A proline flanked by an aspartate and an arginine marks this site on ADP-ribose pyrophosphatase, offering a small nonpolar surface within a highly charged loop. The binder is a 94-residue minibinder that faces the site with its third and fourth helices.

Target sequence: MINYKKPSITVDIIIFNEKNNDDIRITKNKEFVLIKRKNEPFKDHWAIPGGFVDYGELVENAALREAKEETGIDVKIKKLFGVYSDPKRDPRGHTITIVYIANGNFSKMKADSDALDAQIISFNDIEDINLAFDHKKILCDVFNGLK

Starting binder: SMIELLRRAIELLEELKSEDAEERQRALDRLEEIAKGQSPEVRFIMEAFVGYVRQLEEEYAEGDEEEREEAREKREHAVERMGVLLEIFLARAQ

Co-folded model of the target and the binder:
Amino acid sequence: MINYKKPSITVDIIIFNEKNNDDIRITKNKEFVLIKRKNEPFKDHWAIPGGFVDYGELVENAALREAKEETGIDVKIKKLFGVYSDPKRDPRGHTITIVYIANGNFSKMKADSDALDAQIISFNDIEDINLAFDHKKILCDVFNGLK
Amino acid sequence: SMIELLRRAIELLEELKSEDAEERQRALDRLEEIAKGQSPEVRFIMEAFVGYVRQLEEEYAEGDEEEREEAREKREHAVERMGVLLEIFLARAQ
């Protein structure tokens, strides 16, 4: 009997510069954080901050950790937006990503100025940039779900 | 035709399992060329795969023994996965 490999779990965190607010409708001018990837796959593409969930780690804690590591921002999770599981989404192997909406203070992102590859992007700009994995679909879904 | 090129791509994945690094490099070059002739969805996926495996080849060439084994394992996993995906693409094209 052959042991089949299992999919890996990742998290991706869409970080808005907002205080806690029940009215979360957004326009195409709404800003969020993307990172520029330094390594393959998708080197030099933009991506939603995120990464793999470690064995034994709660997915919510992975989201907080990855957001801090990649952007410098201490985020507060607002909601689980969705799960994206297309087997084709990641050339490294079969990954399933859990997408969170979170709020954080954008001024914290620039405390170390240029050490991080994180940048503030708006939904207006996603058509004009190269996005990794299925992140264009995810961002489009988030906009359509919160507009 | 895209179908004939996809079949060739599947064959080239076996060459990526070769112990000969130059054979693997030639296979990557051919896969990248095939990708350019595919639909946007297939091209996007194939080009991302080629880029990833090229980086693994650099890590293999520059790594110590442990790093080389890790790069080889990652390459074999990615190649196996791409084989499944290319078969799916082939079935859709027919």

That proline is P91, in the target loop running from P87 to H94, and a second target loop presents E40, P41 and F42. All structures and binding effects here are computed predictions, with no laboratory measurement behind them. Each variant is built on the current lead, the best design so far, and compared with it.

## Variant 1: L85V

Predicted affinity after L85V is greatly improved. On helix 4, leucine and valine both rest against target K88, but with valine, binder A78 gains contact with target R92 and binder M82 with target P91. The shorter side chain may let the helix settle closer to the loop. L85V is carried forward.

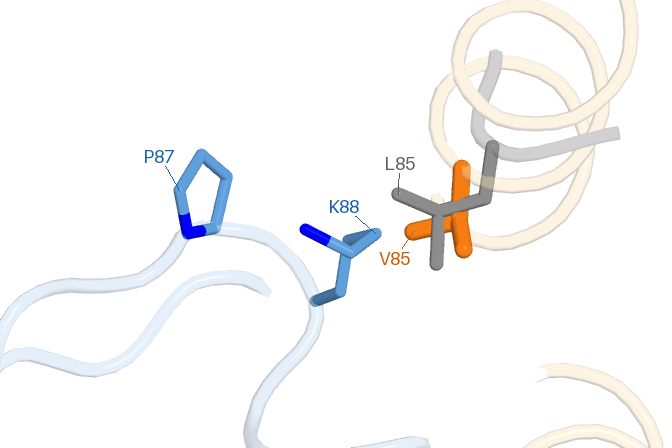
L85V beside target P87 and K88, with the old side chain in gray, the new one in orange and target residues in blue. Each close-up shows one of several predicted models, with close polar atoms joined by dashes; some don't hold up in repeat predictions, and the text doesn't count them.

## Variant 2: I45G

I45G is predicted to be affinity-reducing. In the current lead, this helix 3 isoleucine lies against target P91. Glycine makes no lasting contact, and binder M82 also loses P91, although binder R81 gains a hydrogen bond to the backbone of target D90. Lost packing and a more flexible helix plausibly outweigh that bond, and I45 stays.

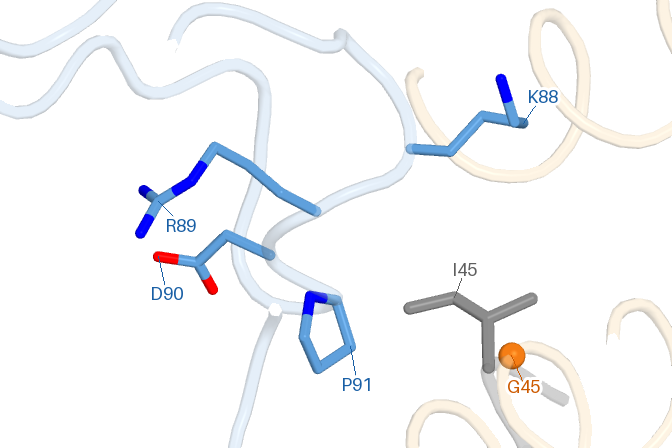
I45G with target K88, R89, D90 and P91.

## Variant 3: Y52N

Y52N probably impairs binding severely, according to the prediction. The helix 3 tyrosine spans target E40, P41 and R92, touching both loops. The asparagine variant cannot be placed reliably on the target, so its contacts are unknown, but a small polar amide is unlikely to replace a broad ring. Y52 is retained.

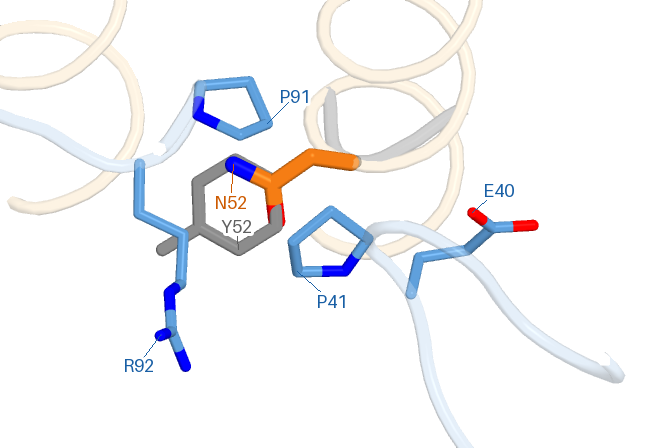
Y52N laid onto the current lead's pose, with target E40, P41, P91 and R92.

## Variant 4: Y52F

The Y52F variant is expected to associate with the target about as readily as the current lead. Phenylalanine preserves the contacts with target E40, P41 and R92. Taken with Y52N, this suggests that the ring does the work and the hydroxyl is dispensable. The lead keeps tyrosine.

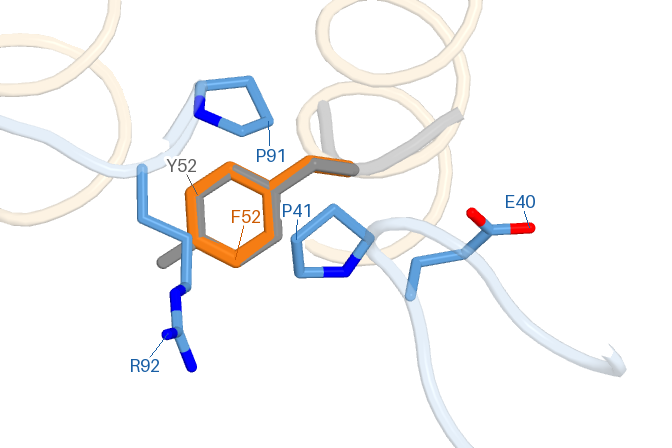
Y52F with target E40, P41, P91 and R92.

## Variant 5: F49L

Here F49L sharply lowers predicted binding. The helix 3 phenylalanine only grazes target P91, whereas leucine packs against it. However, binder A78 loses target R92 and binder M82 loses P91. F49 may support the arrangement of the helices that holds those residues against the loop, and it stays in place.

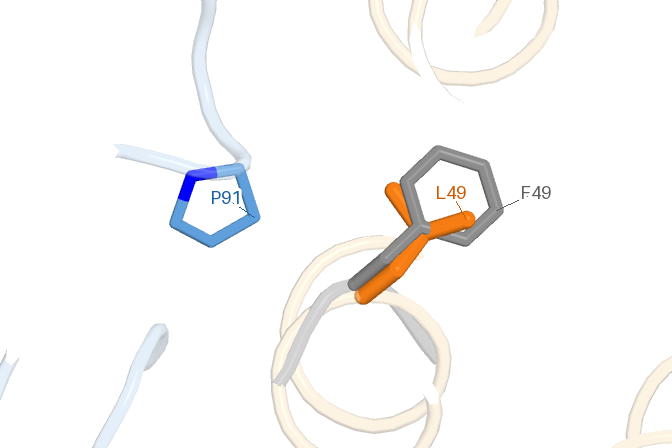
F49L beside target P91.

## Variant 6: F44W

For F44W, the computed verdict is a loss. On helix 3, phenylalanine meets target F42, while tryptophan reaches target H45 and L131 as well. The contacts do not explain the decline, and they show that touching more of the target need not help. The edit is dropped.

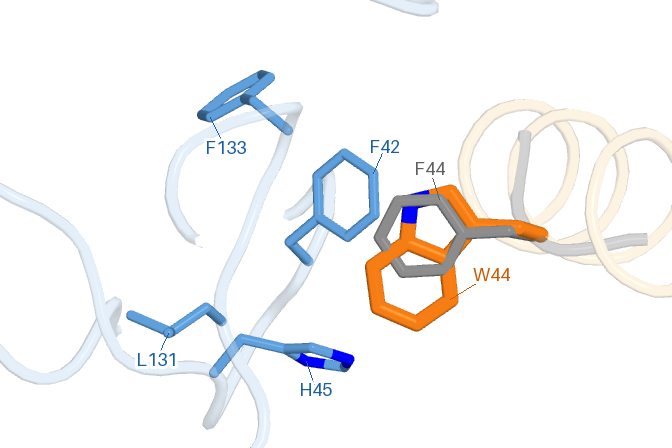
F44W with target F42, H45, L131 and F133.

## Variant 7: F44A

Modelled affinity after F44A is greatly reduced. Alanine gives up target F42 and finds no stable partner, and binder A78 and M82 lose target R92 and P91, respectively. A substantial side chain at position 44 seems to steady the pose of both helices. F44 remains.

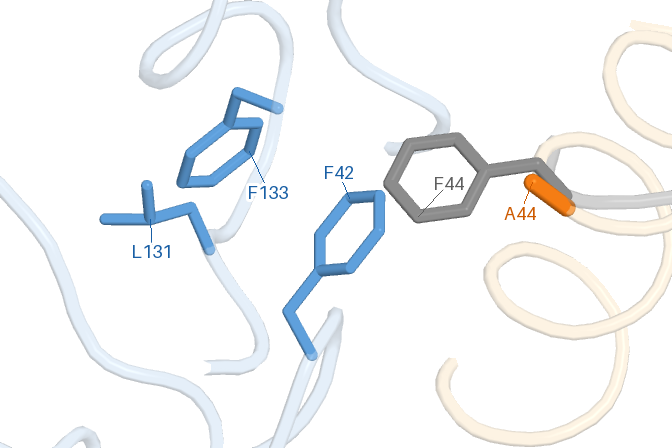
F44A with target F42, L131 and F133.

## Variant 8: A78Q

A78Q is computed to be strongly affinity-reducing. The helix 4 alanine sits against target R92, and with glutamine no dependable bound arrangement emerges. A reasonable inference is that the gap fits a methyl group and little more. The current lead is unchanged.

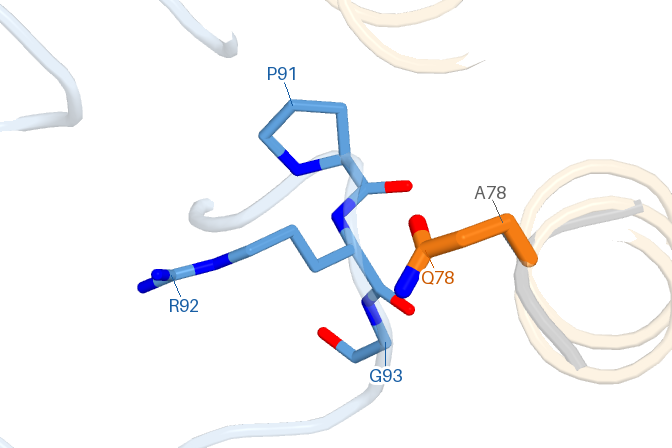
A78Q superimposed on the current lead's pose, with target P91, R92 and G93.

## Variant 9: R92E

R92E, at the binder's own position 92, is predicted to improve binding. The helix 4 arginine puts a positive charge near the likewise positive target K88. Glutamate forms a salt bridge with that lysine, and binder I88 gains contact with it too. Turning repulsion into attraction likely accounts for the gain. R92E joins L85V in the current lead.

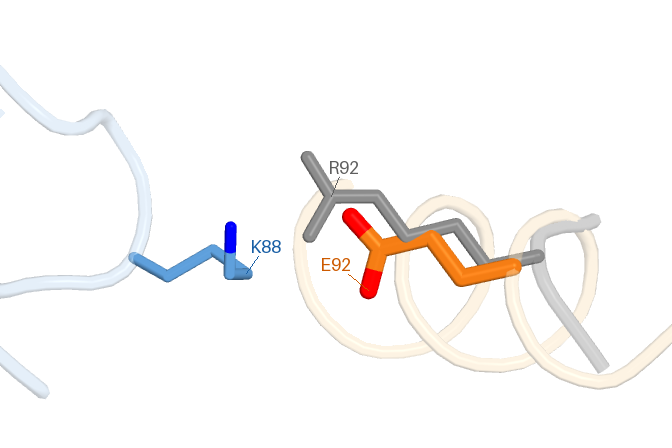
The binder edit R92E beside target K88.

## Variant 10: A78Y

The A78Y variant is expected to associate far less readily than the current lead. Tyrosine still touches target R92, but the surrounding contacts shift. Binder F44 picks up target A132, and binder R81 forms hydrogen bonds to the backbone of target P87 and D90. Meanwhile, R81 loses target H94, and binder A48 and M82 both lose target P91. As with glutamine, extra bulk appears to disrupt a close fit, so A78 stays.

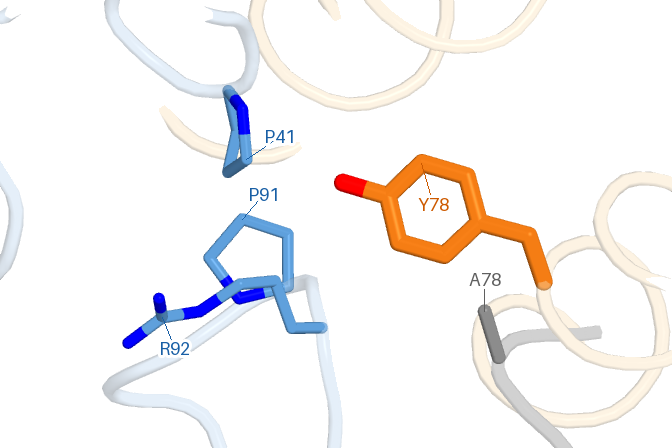
A78Y with target P41, P91 and R92.

## Variant 11: R81H

Here R81H raises predicted binding by a wide margin. In the current lead, this helix 4 arginine lies against target G93 and H94. Histidine keeps that packing, adds target P91, and forms hydrogen bonds to the backbone of target P87, D90, G93 and H94.

A loop often leaves backbone groups free for a partner, and a compact ring that can both donate and accept hydrogen bonds seems well matched to this one. Histidine also has less flexibility to lose on binding than arginine. R81H is carried forward with L85V and R92E.

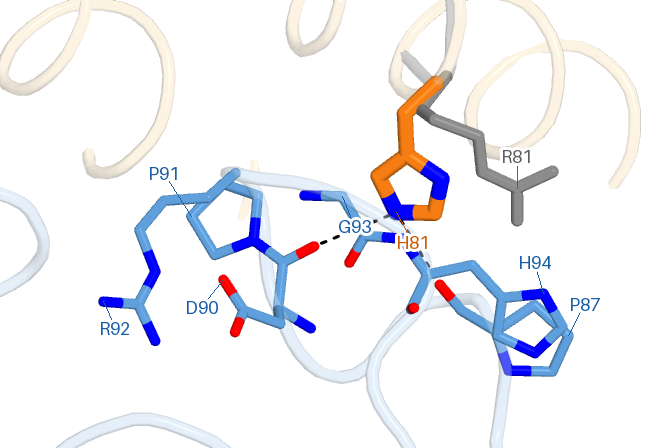
R81H with target P87, D90, P91, R92, G93 and H94.

## Variant 12: A48V

The computed verdict on A48V is a large loss. Both side chains contact target F42 and P91 from helix 3, but with valine, binder I88 loses target K88. The branched side chain may wedge into a tight space and shift the binder, and valine is also less suited to a helix. A48 is kept.

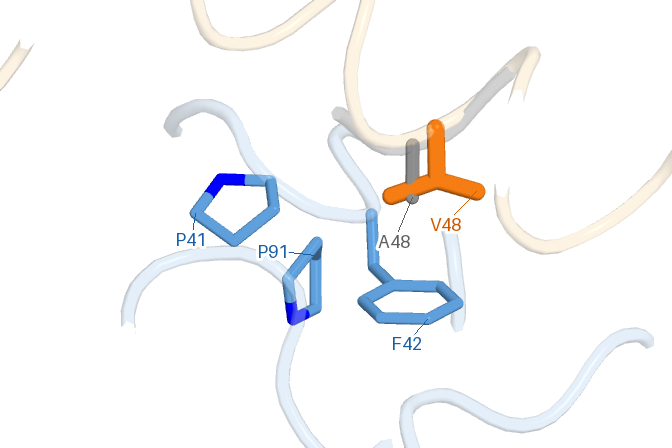
A48V with target P41, F42 and P91.

## Variant 13: I88V

Predicted affinity after I88V is reduced. The binder's helix 4 isoleucine covers target P87 and K88, while valine, one carbon smaller, reaches only K88. The missing nonpolar contact with the proline is the likely cost, and isoleucine stays.

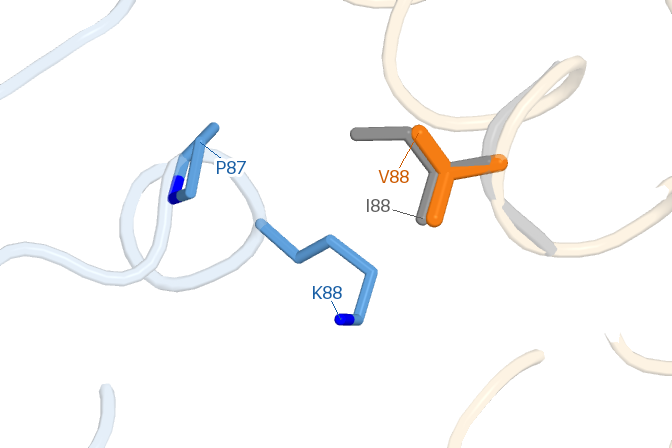
The binder edit I88V beside target P87 and K88.

## Variant 14: G51H

G51H is modelled as roughly affinity-neutral. The helix 3 glycine hardly reaches target E40, whereas histidine rests against it. Contact with a flexible, charged residue may be worth little here, even though there is room for a ring. The edit is not adopted.

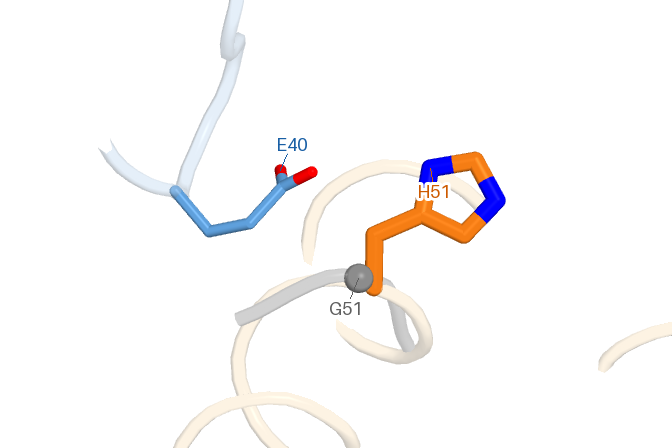
G51H beside target E40.

## Variant 15: E80Y

E80Y is predicted to make little difference to binding. The helix 4 glutamate lies against target K5 and forms a salt bridge with it. Tyrosine gives this up and merely brushes target Y4. The bridge apparently adds little, perhaps because water competes for both charges. The lead retains E80.

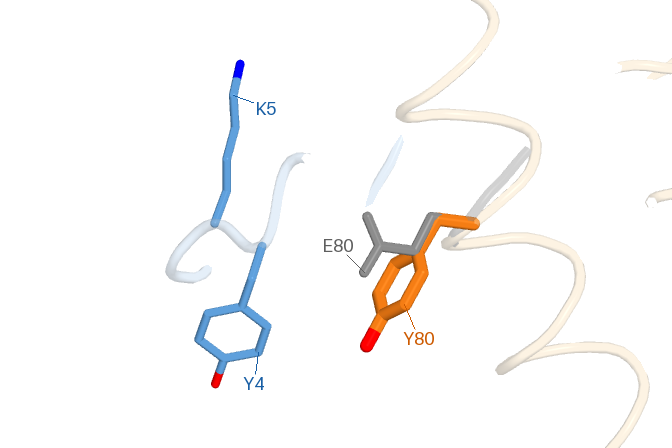
E80Y with target Y4 and K5.

## Variant 16: F44R

The F44R variant is expected to associate about as readily as the current lead, in which phenylalanine contacts target F42 and F133. Arginine keeps F42 and forms hydrogen bonds to the backbone of target L131 and F133, while binder A48 loses target P91. Its long aliphatic stem and polar tip may together compensate for the lost packing, so an aromatic ring does not seem essential. F44 stays in the lead.

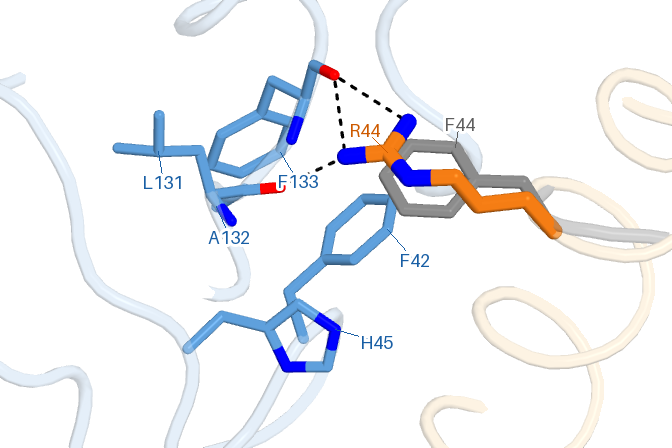
F44R with target F42, H45, L131, A132 and F133.

## Variant 17: A48W

Here A48W lowers computed binding steeply. Alanine touches target F42 and P91, whereas tryptophan lies against target P41, F42 and H45 and leaves P91. Together with A48V, this suggests that position 48 must stay small for helix 3 to sit well against both loops. The edit is dropped.

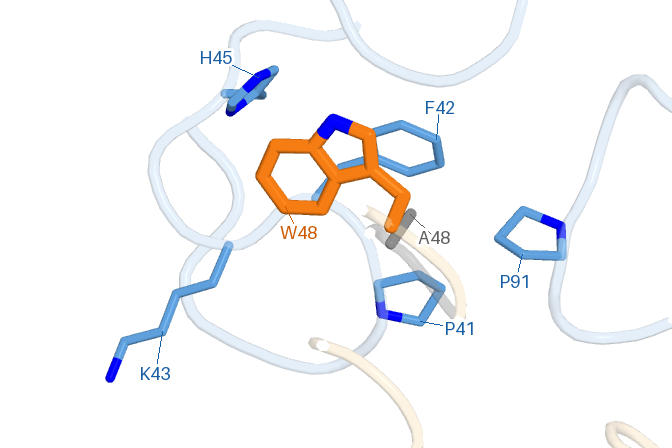
A48W with target P41, F42, K43, H45 and P91.

## Variant 18: E80D

For E80D, the predicted verdict is neutral. Aspartate keeps the negative charge, but its shorter side chain scarcely reaches target K5 and the salt bridge disappears. This agrees with E80Y in suggesting that the bridge is optional. The current lead stands.

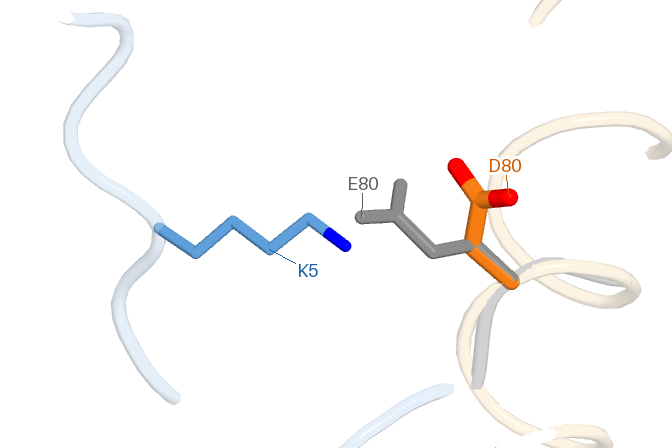
E80D beside target K5.

## The final design and what the target wants

The best design overall combines L85V, R92E and R81H, all on helix 4, and is predicted to bind far better than the start.

Final binder: SMIELLRRAIELLEELKSEDAEERQRALDRLEEIAKGQSPEVRFIMEAFVGYVRQLEEEYAEGDEEEREEAREKREHAVEHMGVVLEIFLAEAQ

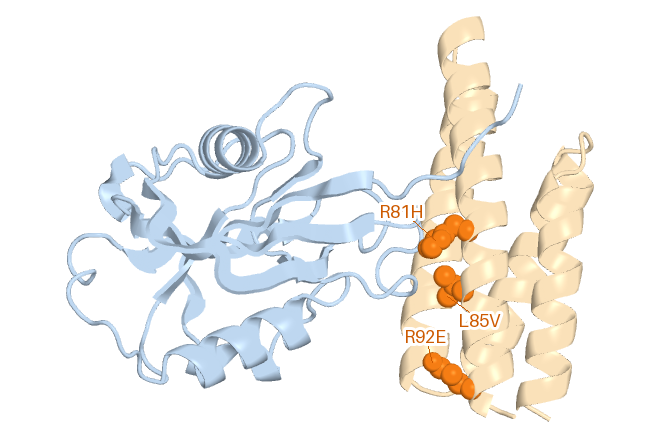
The whole final complex, with the target in pale blue, the binder in pale orange and the side chains that differ from the start as orange spheres.

The predictions favor a helix 4 that fits closely against the target loop from P87 to H94. On the binder, that means histidine at 81 to engage the loop's backbone, valine rather than leucine at 85, and alanine at 78 against target R92. Around target K88, which binder F89 also contacts, they favor glutamate at 92 for its opposite charge and isoleucine at 88 for its reach to target P87. Binder M82 on target P91 looks worth preserving, since several poorer variants lose that contact, although no edit tests it directly.

On helix 3, the predictions favor an aromatic ring at 52 spanning both loops, alanine at 48, and phenylalanine or arginine at 44 against target F42. Binder I45 and F49 fare better than the smaller replacements tried, even though neither is a main contact in the final complex. Binder Q55 forms a hydrogen bond to the backbone of target E40 but is untested, while binder positions 51 and 80 tolerate the edits tried.

The predictions argue against added bulk at binder positions 48 and 78, a small polar residue at 52, alanine or tryptophan at 44, and a positive charge facing target K88. At this site, a close fit around target P91 appears to matter more than extra contacts at the edges.